# Mutating a nanobody against a DUF4280 protein

The target was a DUF4280 domain-containing protein from Bacillales, and the sequence used may cover only one domain of it. Its binding site was made mostly of loops, spanning Thr33 to Ile37, Pro61 and Gly62, and much of Cys67 to Pro81.

Target sequence: MMLALLQVLAMGLFSPEYSYVVRGATLKCSQGTDPGILNLPWCHGVYSLDKPVMNVADHVPGVNIGCFGFCKAAGGDVCVPQTFSKWTDGKHDVLIDNEHALLSRSQLVCNRSGIITIEKDGQD

Starting nanobody: QVQLQESGGGLVQAGGSLRLTCALSERTDRNYVLGWFRQPPGKEREFVASLDVARDTAHYTDSVKGRFTISRDNAENTLYLQMNSLKTEDTAVYYCAAVRRYFGGSDRYFAYWGQGTQVTVSS

Structure prediction before any mutation:
């Protein structure tokens, strides 16, 4: 019991810096001119202060992933996200609706050569 | 569909100022990103500035930071680009543009462009 408590305290001191991501998070695309918005028109049943917590499957263009303004890779035309793969680096030991929870460290690839990152996790 | 019309271009000496105006045919709601692009002689069109209507935040290309200011007047459906300390390198056709962020449907994204206004900076 004493040893297990000390191990828990030590693990807390060395935890990676990341946070869970909720609906309304601000996204950045390496090819976008402006930030995008992470959306969820439903919920997965888990909330942080009345905001739905996201998972790594929340990558659907036009549903979860909004426009980043103008796209530099598209010659300055409108951003049309091409985000067909899941977010990377979710919380592997936490499942929300059978998918890993989305973390602020997670990244998403756009097939138009953009790398999408989480700029603000939405919990502020 | 949004129609855009630029005005305010002209000939100005280096170090001078101009204010470009872009009239939009419709009120822009919080889903819009508004922008200015320019096409220097013999070069491809390049990003100058953008305004995220929802966050009321502006972004600028590095070469114009501190000299140019993007702003809007929602009551008049007008986007502005205040250009100060103009340089000969700022000579270009300037275009205003608008995109609407859209959820609930794929591939209904269009950038709407004006016809452009010429800015010429003489030494």
């Amino acid at each position: 019991m004493m040893l297990a408590l000390l191990q828990v305290l030590a693990m807390g001191l060395f935890s990676p810096e990341y946070s869970y991501v909720v609906r309304g998070a601000t996204l950045k695309c390496s090819q976008g001119t402006d930030p995008g918005i992470l959306n969820l028109p439903w919920c997965h049943g888990v909330y942080s202060l009345d905001k739905p917590v996201m998972n790594v499957a929340d990558h659907v263009p036009g549903v979860n992933i909004g426009c980043f303004g103008f796209c530099k890779a598209a010659g300055g035309d409108v951003c049309v996200p091409q985000t067909f793969s899941k977010w990377t680096d979710g919380k592997h030991d936490v499942l929300i609706d059978n998918e890993h929870a989305l973390l602020s460290r997670s990244q998403l690839v756009c097939n138009r050569s953009g790398i999408i990152t989480i700029e603000k996790d939405g919990q502020d | 569909q949004v129609q855009l019309q630029e005005s305010g271009g002209g000939l100005v000496q280096a170090g001078g100022s101009l204010r470009l105006t872009c009239a939009l045919s419709e009120r822009t709601d919080r889903n819009y990103v508004l922008g200015w692009f320019r096409q220097p002689p013999g070069k491809e069109r390049e990003f100058v500035a953008s305004l995220d209507v929802a966050r009321d935040t502006a972004h600028y290309t590095d070469s114009v930071k501190g000299r140019f200011t993007i702003s809007r007047d929602n009551a008049e459906n007008t986007l502005y680009l205040q250009m100060n300390s103009l340089k000969t390198e700022d000579t270009a056709v300037y275009y205003c543009a608008a995109v609407r962020r859209y959820f609930g449907g794929s591939d209904r994204y269009f950038a709407y462009w004006g016809q452009g206004t010429q800015v010429t900076v003489s030494s």

Residues are numbered sequentially along each chain, without an antibody numbering scheme. All structures and binding effects described here were computed, and none was measured. Each mutant was made from the best design so far, called the baseline, and compared with it.

## 1. A97I

Predicted affinity fell sharply with A97I in CDR3. The binder's Ala97 had packed against target Phe70, and the isoleucine mutant could not be placed reliably on the target. A branched side chain probably needed more room than this spot offered.

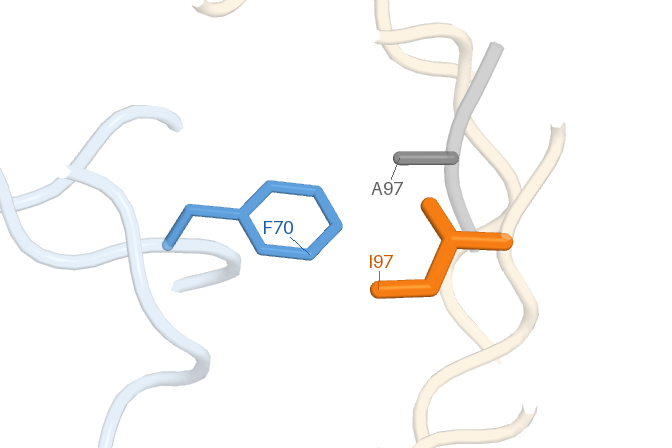
A97I beside target Phe70, with the old side chain in gray, the new one in orange and the target in blue. Each close-up shows one of several predicted models, with close polar atoms joined by dashes; a bond that most other predictions lack is treated as absent in the text.

## 2. R101H

With R101H in CDR3, computed binding went down. The arginine had hydrogen-bonded to the backbone of target Pro35 and lain against Cys67, whereas the mutant's binding mode was uncertain. Histidine, shorter and mostly neutral, may have lacked the necessary reach.

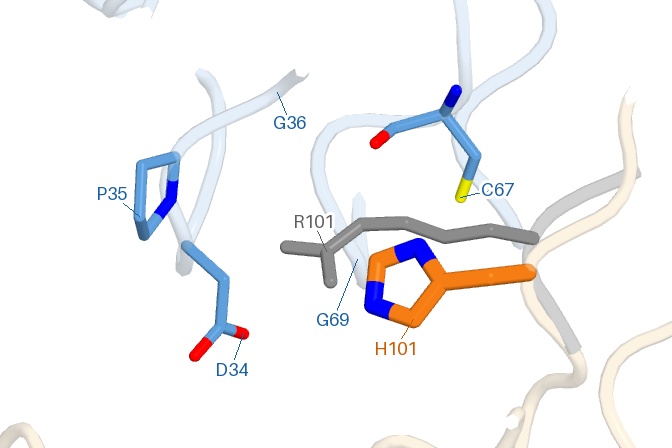
R101H with target Asp34, Pro35, Gly36, Cys67 and Gly69.

## 3. Y102H

Y102H in CDR3 left predicted binding essentially unchanged, so the baseline stayed. The tyrosine had only grazed target Gly62, and histidine made no lasting contact. In this design there seemed little to lose.

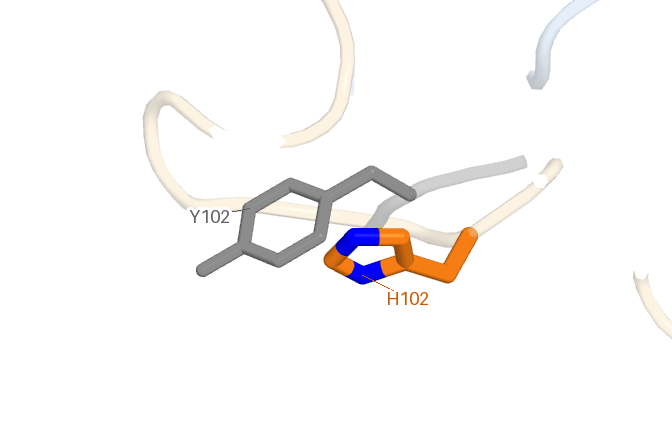
Y102H, with no target residue near enough to be drawn.

## 4. S50N

The CDR2 mutation S50N greatly reduced predicted binding. Binder Ser50 had hydrogen-bonded to target Asp34, and with asparagine no dependable complex emerged. An amide can also donate hydrogen bonds, so its greater size or different geometry was the likelier problem.

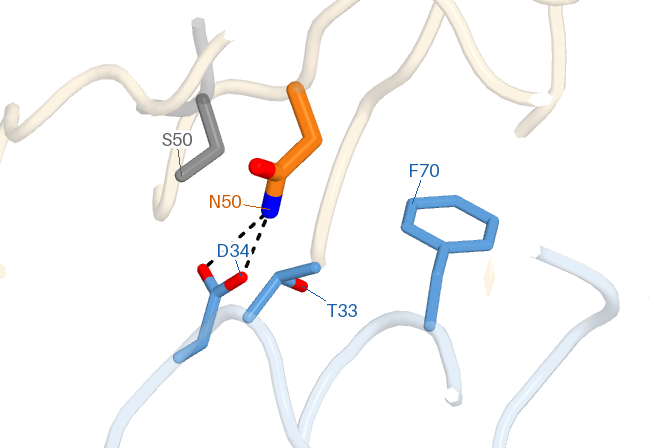
S50N with target Thr33, Asp34 and Phe70.

## 5. L34Y

Predicted affinity rose with L34Y in CDR1, and this mutant became the baseline. Both leucine and tyrosine merely brushed target Phe70, so the differences lay elsewhere. Binder Phe47 now packed on target Lys72 and binder Trp113 on target Gly76, while binder Arg55 hydrogen-bonded to the target's Pro35 backbone. Binder Val33 and Phe103 lost their packing on target Asp34 and Val63, respectively. The tyrosine may have acted indirectly, by adjusting how the nanobody sat.

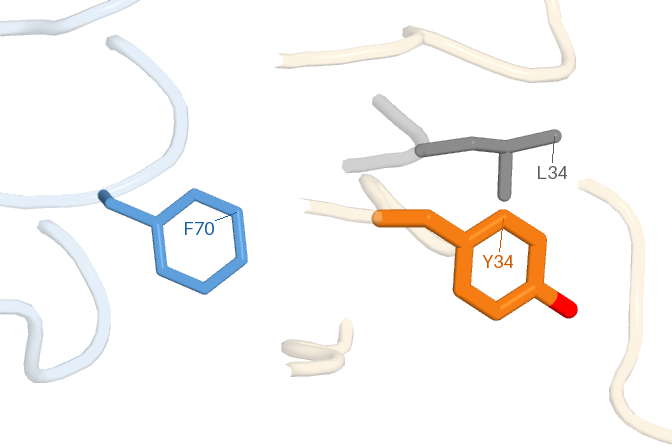
L34Y beside target Phe70.

## 6. R108Y

R108Y in CDR3 ranked worse in the predictions. Neither arginine nor tyrosine held a steady contact with the target, so the contacts did not explain the drop.

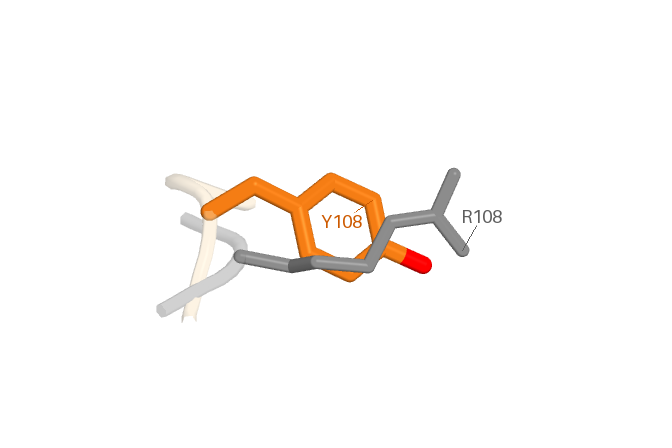
R108Y, with the old binder laid onto the new pose and no target residue close enough to show.

## 7. A97I

On the baseline carrying L34Y, A97I again drove computed binding far down. The binder's alanine had still rested on target Phe70, and isoleucine again left the pose unresolved. The repeat strengthened the case for limited space here.

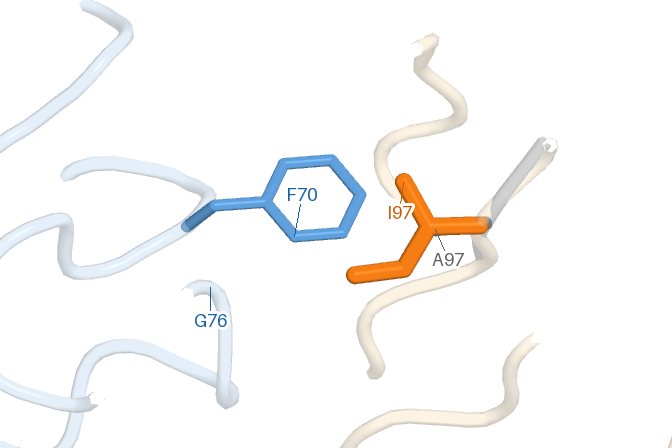
A97I laid onto the earlier design's pose, with target Phe70 and Gly76.

## 8. G35Y

Predicted binding was much reduced by G35Y in CDR1. The binder's glycine had sat just within reach of target Phe70, and the mutant yielded no trustworthy pose. A tyrosine ring plausibly filled space that Phe70 needed.

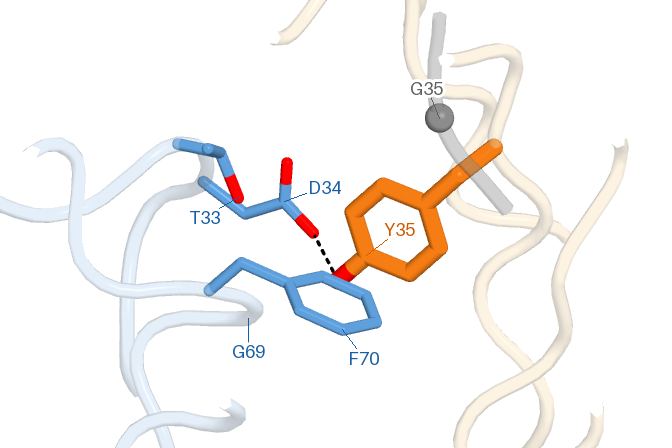
G35Y with target Thr33, Asp34, Gly69 and Phe70.

## 9. G104N

Computed binding went down with G104N in CDR3. Asparagine, like the glycine in this baseline, only skimmed target Gly62. Binder Val33, His59 and Tyr109 gained contacts with target Asp34, the Thr33 backbone and Cys67, respectively, but the Phe47 packing and Arg55 hydrogen bond that had come with L34Y disappeared. Glycine's backbone freedom may have suited this loop better.

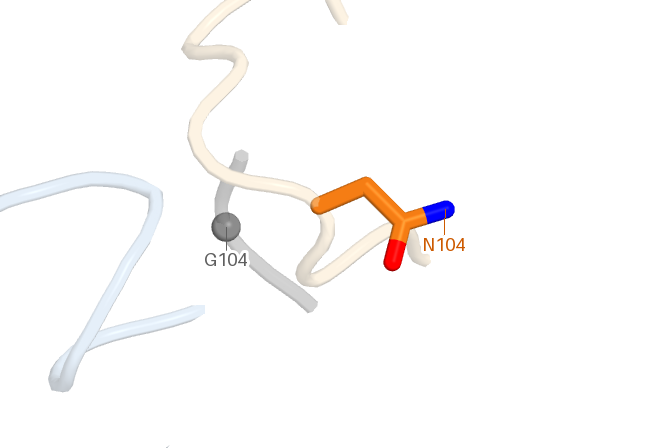
G104N, with the old binder laid onto the new pose and no target residue within drawing range.

## 10. V33T

V33T in CDR1 lowered predicted affinity. The valine had packed on target Phe70, whereas the threonine hydrogen-bonded to target Asp34. Binder Ala111 gained packing on target Val78 as binder Tyr109 lost it, and binder Arg55 gave up its bond to the target's Pro35 backbone. Since valine and threonine are similar in size, the result suggested that a new hydrogen bond did not repay the lost nonpolar packing.

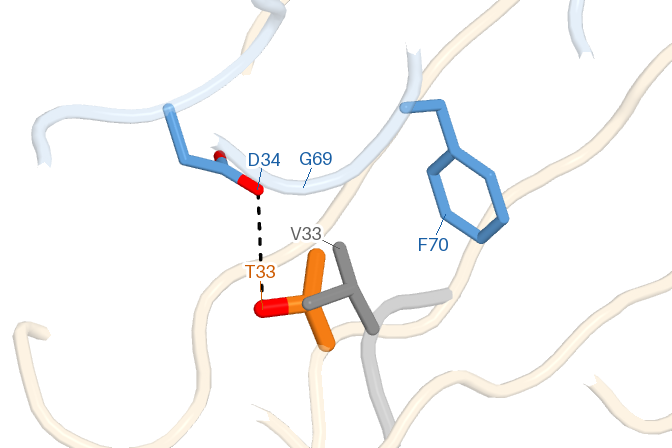
V33T with target Asp34, Gly69 and Phe70.

## 11. A97G

Computed binding held about level with A97G in CDR3, and the alanine was retained. Glycine kept only a faint contact with target Phe70, but binder Trp113 now packed on that ring, perhaps compensating. Binder Phe103 and Ala111 also reached target Val63 and Val78, respectively. Position 97 appeared to tolerate a smaller residue far more readily than a larger one.

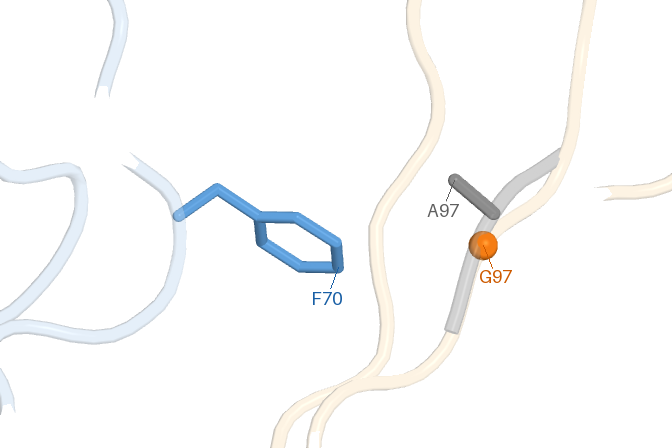
A97G beside target Phe70.

## 12. R101Y

The CDR3 mutant R101Y ranked far worse for predicted binding. In this baseline the arginine had packed on target Cys67, and with tyrosine the model settled on no convincing arrangement. Both rings tried here had lost ground, pointing to a need for arginine's flexible length or its charge.

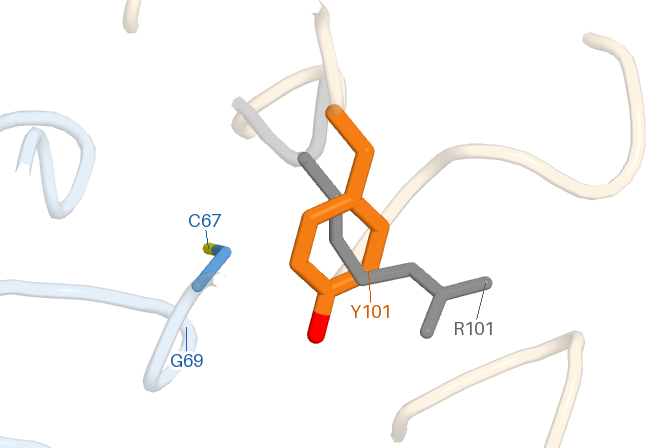
R101Y laid onto the earlier design's pose, with target Cys67 and Gly69.

## 13. V33Y

Predicted affinity rose sharply with V33Y in CDR1, which joined L34Y in the baseline. Where valine had packed only on target Phe70, tyrosine spread across Asp34, Cys67, Gly69 and Phe70 and hydrogen-bonded to the Cys67 backbone. Binder Ser50 gained packing on target Phe70, and binder Tyr102 on target Gly62 and Cys67, although binder Arg55 lost its backbone hydrogen bond.

Unlike threonine, tyrosine offered a hydroxyl while also enlarging the nonpolar surface. Its flat ring probably suited a patch where the target's glycine left the backbone exposed.

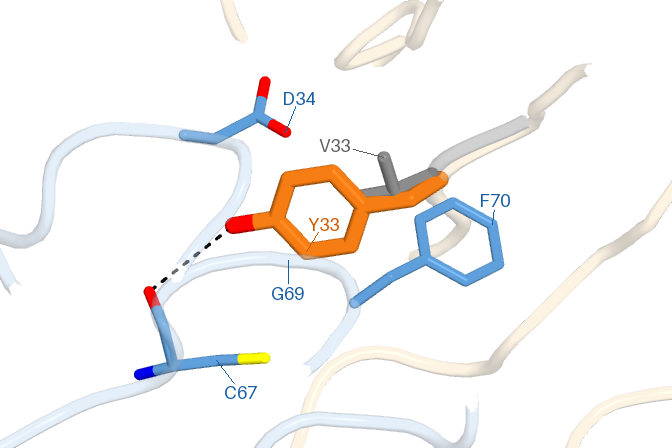
V33Y with target Asp34, Cys67, Gly69 and Phe70.

## 14. R100I

R100I in CDR3 brought a large fall in predicted affinity. The arginine had made only marginal contact with target Val78, and isoleucine made no steady contact. Its neighbours suffered, however: binder Arg101 came off target Cys67, and binder Tyr102 off target Pro61 and Gly62. Arg100 may therefore have helped hold the loop in shape.

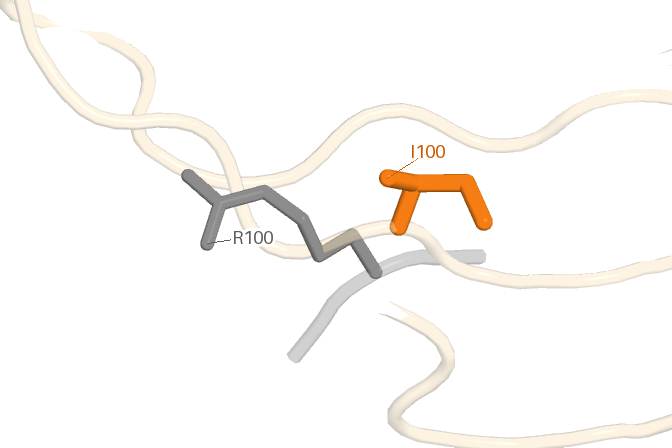
R100I, with no target residue near enough to appear.

## 15. F110P

Predicted binding was improved by F110P in CDR3, and the proline was carried forward with both CDR1 tyrosines. The phenylalanine had hardly reached target Val78, and proline had no persistent contact. Binder Arg108 gained packing on target Val80, while binder Tyr109 left target Val78 and Val80, and binder Tyr33 lost its hydrogen bond to the target's Cys67 backbone. These shifts did not obviously explain the gain, though proline may have stiffened the loop in a useful conformation.

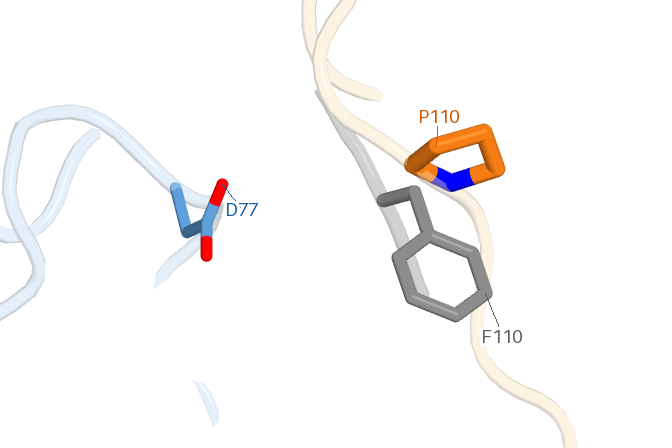
F110P near target Asp77.

## 16. G104D

With G104D in CDR3, computed binding went down steeply. The binder's glycine had lightly touched target Gly62, and the aspartate mutant had no well-defined pose. As with asparagine, losing glycine's flexibility was a plausible cause, and the negative charge may have added to the cost.

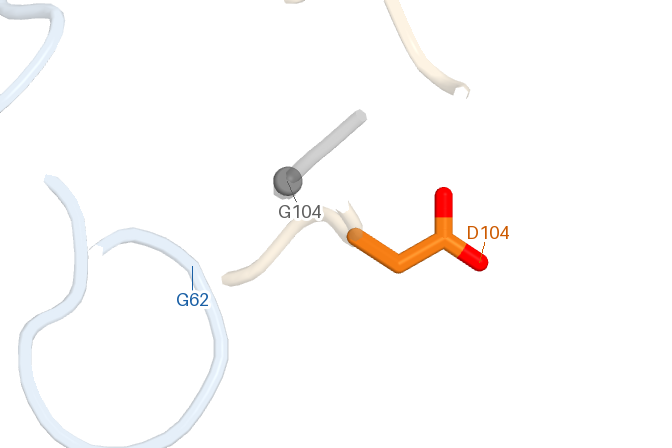
G104D near target Gly62.

## 17. Y102V

Y102V in CDR3 ranked much worse in the predictions. By now the binder's tyrosine lay against target Pro61, Cys67, Val80 and Pro81, whereas valine reached only Val78. Aromatic rings pack well on prolines, and valine was probably too small to span this patch. Histidine had been tolerated earlier, but it kept a ring and was tested before these contacts had formed.

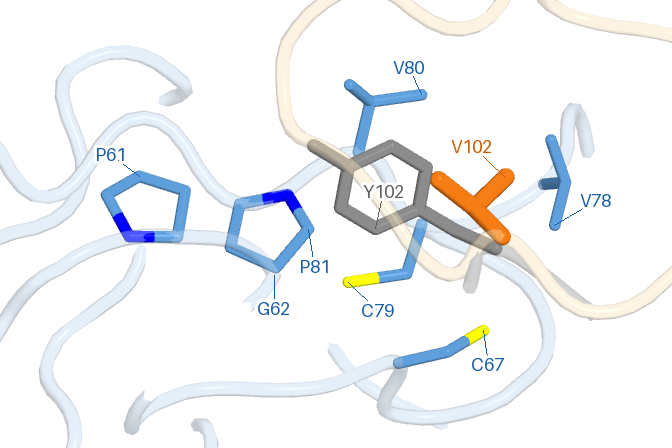
Y102V with target Pro61, Gly62, Cys67, Val78, Cys79, Val80 and Pro81.

## The resulting design

The best design carried V33Y, L34Y and F110P. Its predicted binding was far better than that of the starting nanobody, and its interface was modelled with confidence.

Final nanobody: QVQLQESGGGLVQAGGSLRLTCALSERTDRNYYYGWFRQPPGKEREFVASLDVARDTAHYTDSVKGRFTISRDNAENTLYLQMNSLKTEDTAVYYCAAVRRYFGGSDRYPAYWGQGTQVTVSS

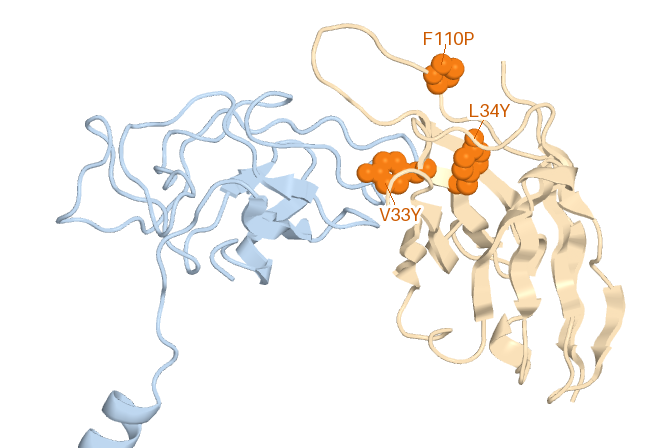
The final complex, with the target in pale blue, the binder in pale orange and the side chains that differ from the start as orange spheres.

## What this target wants from a binder

The predictions favored a close fit around target Phe70, which was packed by binder Tyr33, Phe37, Ser50, Ala97 and Val99. Position 33 did best with a broad aromatic side chain that also covered target Asp34, Gly69 and Cys67. Binder positions 35, 50 and 97 favored small residues, and enlarging any of them was heavily penalized.

Target Asp34 took hydrogen bonds from binder Ser50 and His59, despite the like charge of binder Asp52 nearby. In CDR3, the models preferred a long, flexible arginine at 101 against target Cys67, and a ring at 102 across the target's Pro61, Val80 and Pro81. Framework Phe47 and Trp113 extended the interface to target Thr33, Lys72 and Gly76.

Binder residues with little direct contact also mattered: the predictions favored Tyr34 and Pro110, and keeping Arg100, Gly104 and Arg108. They argued against crowding target Phe70, putting rings at binder position 101, shrinking 102 to valine, or trading the packing at 33 for a small polar side chain.